# Pairing a minibinder with the edge of an acetyltransferase sheet

An exposed β-strand offers a binder backbone hydrogen bonds, but water already satisfies those groups. The chemical problem is to replace that water while accommodating the greasy and charged side chains alongside.

The target was a bacterial acetyltransferase: MKFDGRCRISPGAIFEAGKGGCVRIGHNCDVRHGAMILGFGGRVRLGRNVSLNPYSIIYGHGGVNIGDDVRIAAHVVIVAFNHRFADRDKPIKKQGNTKKGIEIGNDVWIGAGAKILDGTRIADGCVIGANAVLSGQTVPFGIYAGAPAKLIKLRGAPG

The starting binder had 86 residues: MKKSYSEGDYSVSAYLEDGLYYLSFRNKNNGTLEIEFDPDDEISDPDVLLAIVKSLPGKSTPSQRRLARMMLKLLEKLQEEEEEEQ

In silico complex, binder last:
């Protein structure tokens, strides 16, 4: 795909770092209609040549770091927090959150509708299938699919 | 090189670092947004700047048009100084 060097921020995109937070968007990023980067006081960083397609949401509570050349399709949710809920004698909203954060490497493709959960580490070169629900750590060049997501194969080899 | 403007709870700045332009917006109630541009990009495009301003949430006191014009002015000043220095 040929990249023309333009940074595109479509109408209806929302950037909200939150008090004490920071959102940084690198060169040649494409942030499309209805996409939201909601920092909630965390740090959200997109590298260069990142596309965040329509209606995708980044919740930045525990931090989200996205490398270069990442394609995030439509309706993706990247959620860098989780509610604690183990104590059944308290309302969930009174049990606090985890904020482990999310790291996404370079040259990654996240398919439409995927959910990337708190604490996830996506290695370089990964492909995340449409509607996958991903947590944990991936291996470089892994293709992950399903809910919960599982390694299907590696890009280009040994396949 | 850095050009800045502050008013009340808001500050905007533009600077050049490693051959790339940065536009930074800070708000006491909403933290910092920073966007990196290539010098050859449409950094003076009013629609891009207005989209950035409209994407800023919450308790803004300055009008969106005023903030977009100030951001554009800072970028233009920074570009002019870069061209004079080669």
């Amino acid at each position: 795909m040929k990249f023309d060097g333009r940074c595109r921020i479509s109408p209806g995109a929302i950037f909200e770092a939150g008090k004490g937070g920071c959102v940084r968007i690198g060169h040649n990023c494409d942030v499309r209609h209805g996409a939201m980067i909601l920092g909630f006081g965390g740090r959200v960083r997109l590298g260069r040549n990142v596309s965040l397609n329509p209606y995708s949401i980044i919740y930045g509570h525990g931090g989200v770091n996205i490398g270069d050349d990442v394609r995030i399709a439509a309706h993706v949710v990247i959620v860098a927090f989780n509610h604690r809920f183990a104590d059944r004698d308290k309302p969930i909203k009174k049990q606090g959150n985890t904020k482990k954060g999310i790291e996404i490497g370079n040259d990654v493709w996240i398919g439409a509708g995927a959910k990337i959960l708190d604490g996830t580490r996506i290695a370089d070169g990964c492909v995340i299938g449409a509607n996958a629900v991903l947590s944990g750590q991936t291996v470089p060049f892994g293709i992950y699919a399903g809910a919960p997501a599982k390694l299907i194969k590696l890009r280009g080899a040994p396949g | 090189m850095k050009k800045s403007y502050s008013e009340g709870d808001y500050s905007v700045s533009a600077y050049l670092e490693d051959g790339l332009y940065y536009l930074s917006f800070r708000n006491k109630n909403n933290g910092t947004l920073e966007i990196e541009f290539d010098p050859d990009d449409e950094i003076s495009d009013p629609d891009v700047l207005l989209a950035i301003v409209k994407s800023l949430p919450g308790k803004s006191t300055p009008s969106q048009r005023r903030l977009a014009r100030m951001m554009l002015k800072l970028l233009e000043k920074l570009q002019e100084e870069e061209e004079e220095e080669q």

All complexes here were modelled, and the outcomes drawn from them are predictions, not measurements.

Initially, the binder's fourth strand paired with the target backbone from Gly21 to Ile25, while its first helix lay against target Ile9 and Phe15. Each variant mutated the baseline, the best binder up to that point.

## The ends of the paired strand

The first variant was Asn30Gln/Asp38His/Glu42Ile. Asn30 had packed against target Glu16 and hydrogen-bonded to Gly18, Asp38 had rested on target His27, and Glu42 had grazed target Arg6. Predicted affinity was higher, and this became the baseline. Gln30 made backbone bonds to target Ala17 and Gly18, His38 stayed on His27, and Ile42 had no stable contact. The extra backbone pairing may have helped, though no mutation was tested alone.

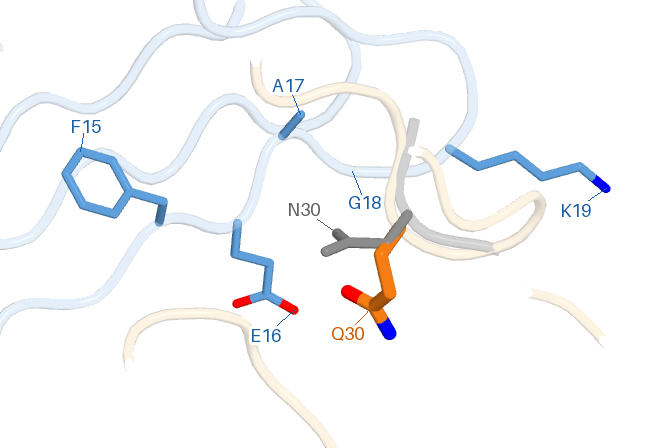
Asn30Gln near target Glu16, Ala17 and Gly18, with the old side chain gray, the new one orange and the target's residues blue. In every panel, a dashed line is a polar contact in that particular model; the text goes by what most predictions agree on, which may be fewer bonds.

In Gly31Arg/Ile42Leu/Ser55Tyr, Gly31 had shared a backbone bond with target Gly18, Ser55 had bonded and packed with target Phe15, and Ile42 had been free. The variant scored far below the baseline, with no reliable placement. Large side chains at 31 or 55 plausibly crowded a close backbone approach.

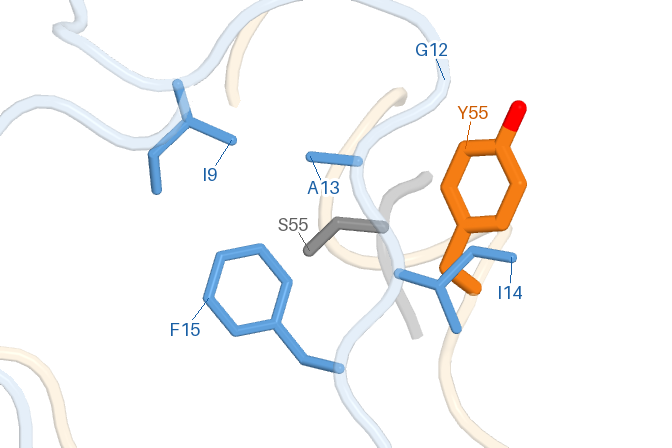
Ser55Tyr beside target Ile14 and Phe15.

## Along the strand and the adjoining helix

Leu33Gln/Ala51Glu changed a leucine nestled among target Phe15, Val23 and Ile25, and an alanine that brushed target Ile9. By the model, binding was far less likely. No convincing complex emerged, perhaps because polar groups shed water at a greasy surface without finding new partners.

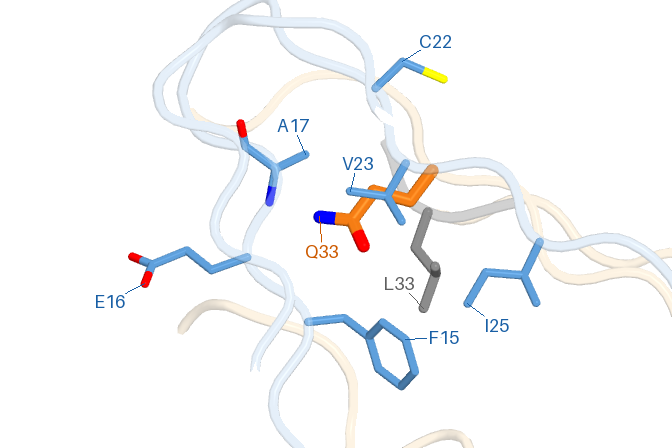
Leu33Gln, superimposed on the earlier pose, among target Phe15, Val23 and Ile25.

Next came Glu36Asp/Ser55Arg. Glu36 had paired with the backbone of target Ile25 and His27, packed on Gly26 and made further hydrogen bonds to His27; Ser55 had sat against target Phe15. Predicted affinity was much lower and the binder's placement uncertain. Aspartate may have lacked reach, or arginine may have been too bulky.

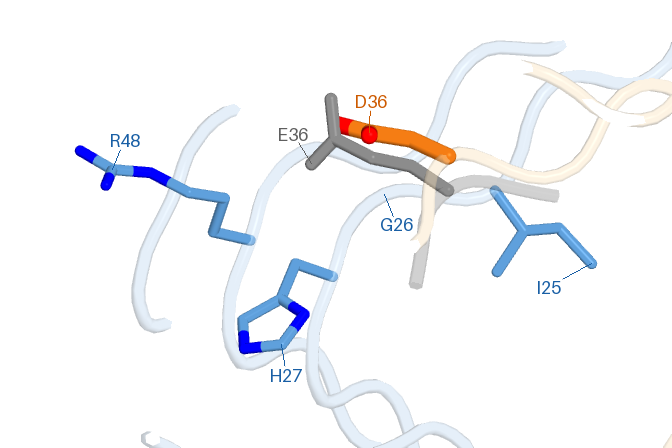
Glu36Asp near target Ile25, Gly26, His27 and Arg48.

Glu34Gln/Asp41Arg/Val48Ile altered a glutamate that paired with target Val23 and Ile25 and formed a salt bridge to Arg24. Asp41 had skimmed target Phe3 and Asn28, while Val48 had no regular partner. This variant scored below the baseline and lacked a dependable pose. Removing two acids and adding a base probably suited this arginine-bearing surface poorly.

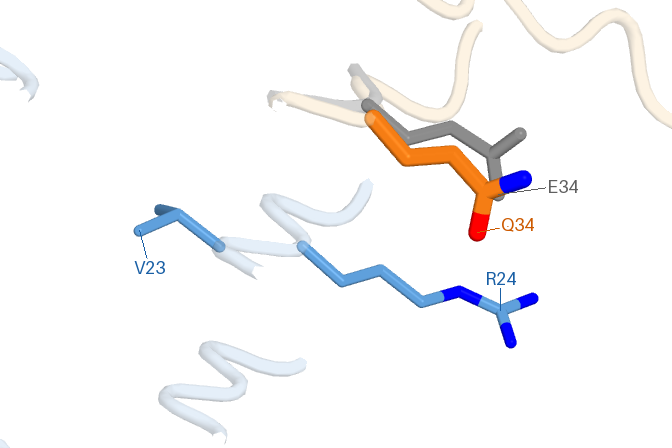
Glu34Gln beside target Val23 and Arg24.

Before Ile35Glu/Pro57Leu, Ile35 had lightly touched target Ile9 and Ile25, and Pro57 had packed against target Glu16. The model judged the variant far less likely to bind and could not place it securely. A carboxylate beside two isoleucines was a plausible cause, as was losing proline's restraint on the loop.

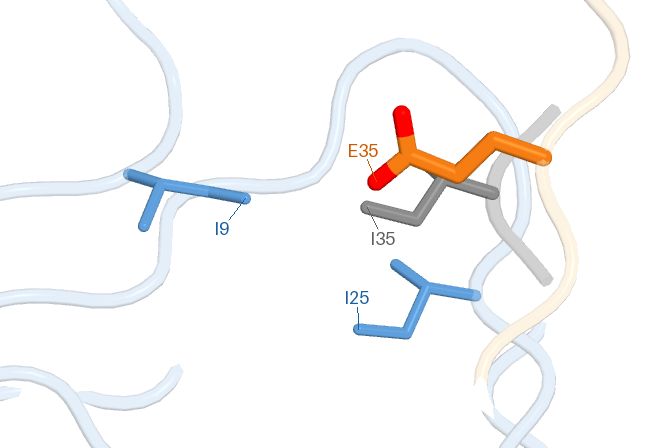
Ile35Glu, overlaid on the earlier pose, near target Ile9 and Ile25.

Glu34Pro/Glu36Ala replaced both glutamates that paired with the target from Val23 to His27. Predicted affinity fell sharply, and no clear pose remained. Proline has no amide hydrogen to donate, so it probably interrupted the sheet, while neither replacement could supply glutamate's polar contacts.

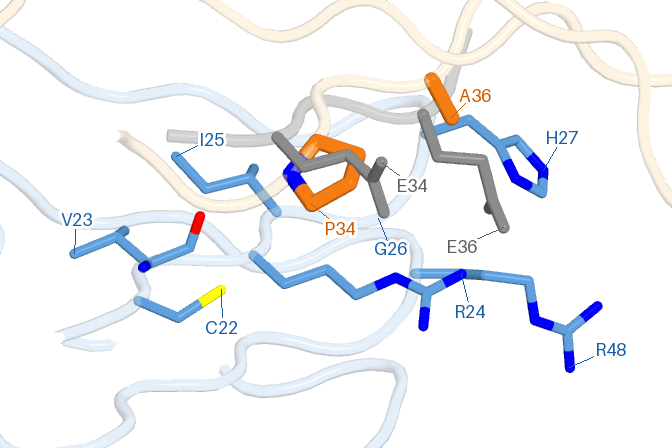
Glu34Pro/Glu36Ala, placed on the earlier pose, along target Val23 to His27.

Lys28Met/Glu34Gln revisited the salt bridge to target Arg24 and changed a lysine that had grazed target Lys19. It scored below the baseline. Met28 made no lasting contact, and binder Asp41 picked up a salt bridge to target Arg6. Gln34 kept its backbone bonds but offered Arg24 only a hydrogen bond. Both variants carrying Gln34 lost ground, suggesting that the charge mattered.

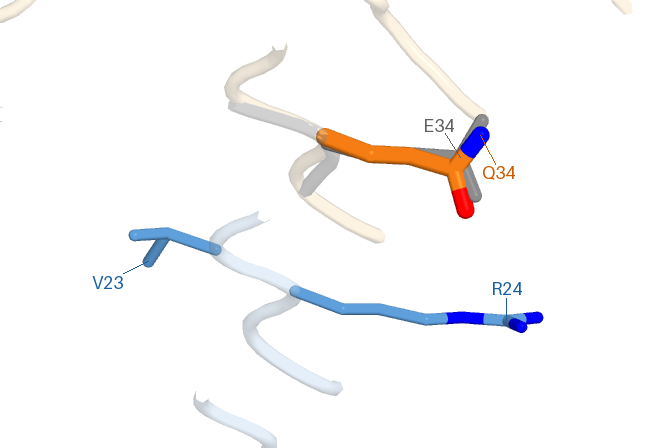
Glu34Gln with target Val23 and Arg24.

## The flanks of the paired strand

In Tyr22Glu/Thr32Tyr, Tyr22 had been in slight contact with target Arg24, while Thr32 had paired with target Gly21 and Val23 and packed on Cys22. Binding became far less likely by the model, which found no trustworthy arrangement. Threonine's compact, β-branched side chain favors strands, and tyrosine may not have fitted its place.

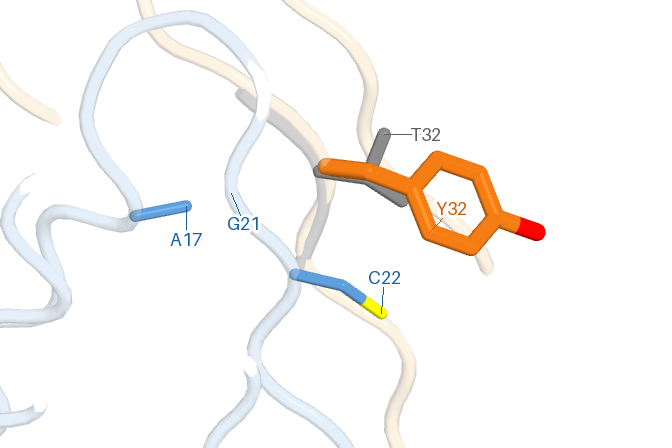
Thr32Tyr near target Ala17, Gly21 and Cys22.

Lys3Tyr/Leu20Tyr changed a lysine with no steady partner and a leucine that just reached target His27. Predicted affinity was higher, and both mutations entered the baseline. Tyr3 made no stable contact, but Tyr20 packed against target His27 and Arg48. Aromatic rings associate well with histidine and arginine, making Tyr20 the likelier contributor.

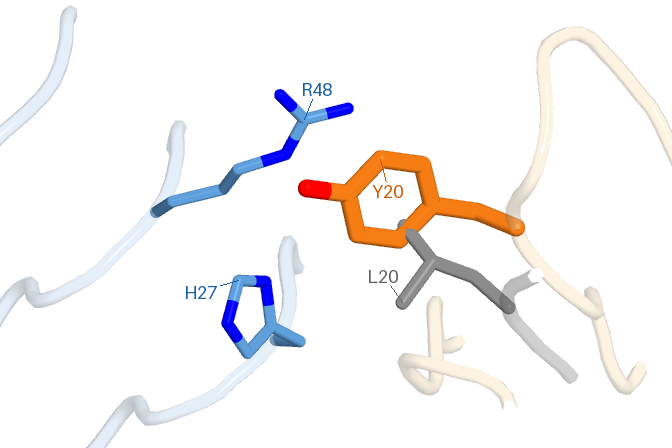
Leu20Tyr beside target His27 and Arg48.

Gly31Gln/Ile35Glu replaced the glycine bonded to target Gly18 and the isoleucine then brushing target Cys7 and Ile25. The variant scored far below the baseline, without a settled pose. Both positions had appeared in earlier large losses, consistent with crowding at 31 or an unwelcome charge at 35, though neither was isolated.

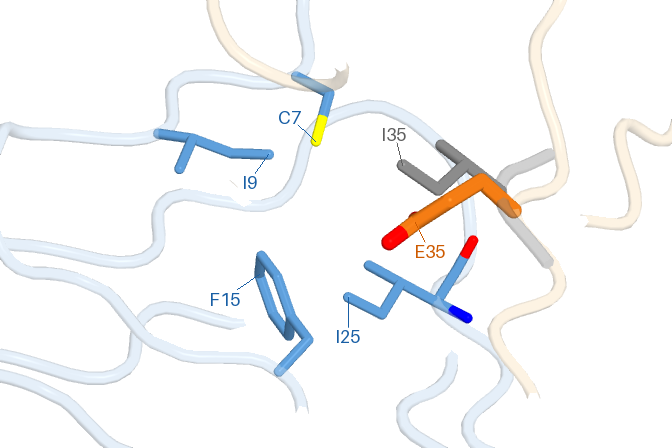
Ile35Glu, superimposed on the earlier pose, among target Cys7, Ile9, Phe15 and Ile25.

Leu33Lys/Asp41Met changed the leucine on target Phe15, Val23 and Ile25, and an aspartate that by then packed against target Arg6 and formed a salt bridge with it. Predicted affinity was far lower, and the docking was unresolved. Like glutamine earlier, lysine probably suited the hydrophobic patch badly, and methionine could not retain the ion pair.

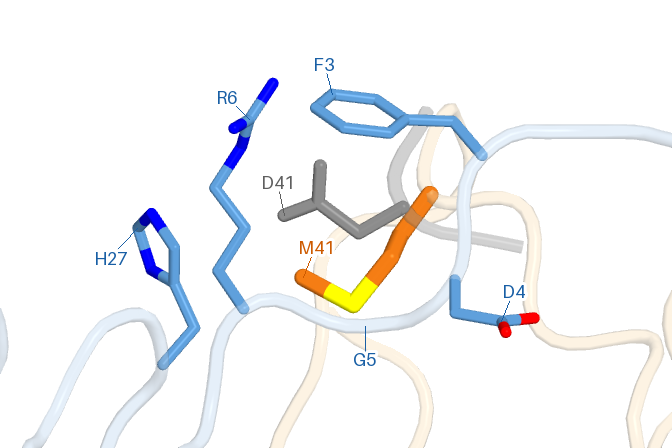
Asp41Met, overlaid on the earlier pose, near target Arg6 and His27.

## The rim around target His27 and Phe15

In Tyr22His/Phe37Thr/Leu56Ser, Tyr22 had packed on target Arg24, while Phe37 and Leu56 had grazed target His27 and Phe15, respectively. The variant was less likely to bind, by the model. His22 only brushed Arg24, Thr37 still skimmed His27, and Ser56 lost contact. The binder shifted: Glu34 gained packing on target Cys22, but Gln30 lost its bond to Ala17 and Leu33 left Phe15 and Ile25. The smaller side chains may have braced the strand less well.

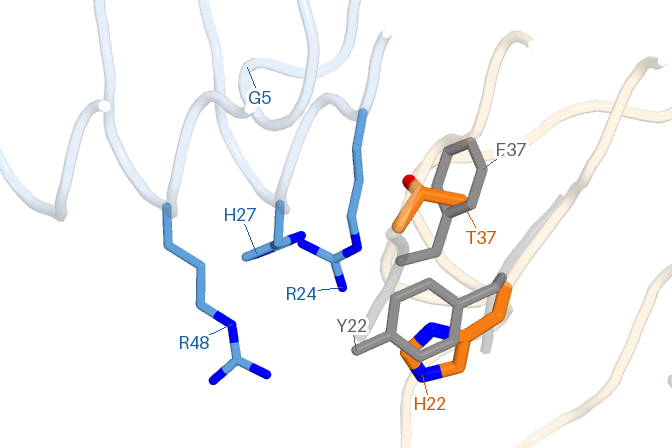
Tyr22His/Phe37Thr with target Arg24, His27 and Arg48.

Phe37Tyr/Leu75Val changed that same phenylalanine near target His27 and a second-helix leucine with no regular target contact. It scored far above the baseline and replaced it. Tyr37 packed on target Cys7, Val75 stayed clear, and Gln30 lost its bond to target Ala17. Better seating of the ring may have helped, but the starting Phe37 had also touched Cys7, so contacts did not fully explain the gain.

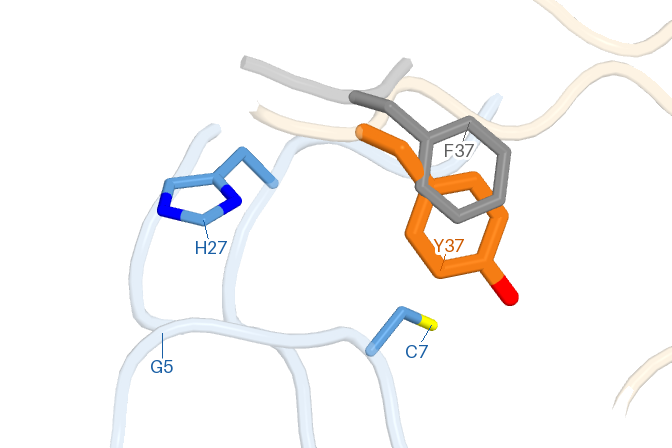
Phe37Tyr near target Gly5, Cys7 and His27.

With Leu50Phe/Leu56Ser, Leu50 had lacked a steady partner and Leu56 had barely met target Phe15. Predicted affinity was much lower. Phe50 stayed out of contact and Ser56 still grazed Phe15, but binder Ile35 lost its packing on target Cys7. Such small contact changes left the drop largely unexplained; the binder's own packing may have been disturbed.

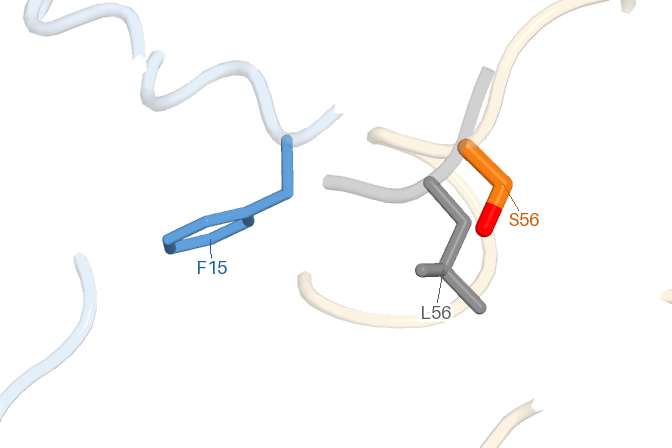
Leu56Ser beside target Phe15.

## The assembled interface

The best design carried Lys3Tyr/Leu20Tyr/Asn30Gln/Phe37Tyr/Asp38His/Glu42Ile/Leu75Val. It scored far above the start, with a confidently modelled interface.

Its sequence was: MKYSYSEGDYSVSAYLEDGYYYLSFRNKNQGTLEIEYHPDDIISDPDVLLAIVKSLPGKSTPSQRRLARMMLKLVEKLQEEEEEEQ

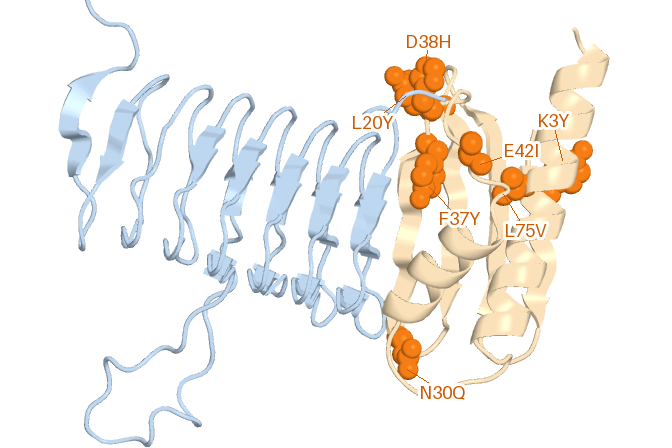
The final complex, with the target pale blue, the binder pale orange and side chains differing from the start as orange spheres.

The predictions favored an unbroken strand, binder residues 30 to 36, bonded to target Gly18, Gly21, Val23, Ile25 and His27. Its hydrophobic side wanted Leu33 on target Phe15, Val23 and Ile25, with Ile35 and Tyr37 on Cys7, supported by binder Ile52 on target Ile9. Its polar side wanted acids, Glu34 for target Arg24 and Glu36 for Arg48. Binder Tyr20, Tyr22 and His38 laid rings against those arginines and His27, while Asp41 met target Arg6.

Although the mutations came in groups, the predictions argued against bulk at binder positions 31, 32 and 55, polar side chains at 33, 35 and 56, proline within the paired strand, and removing the acids that faced the target's arginines.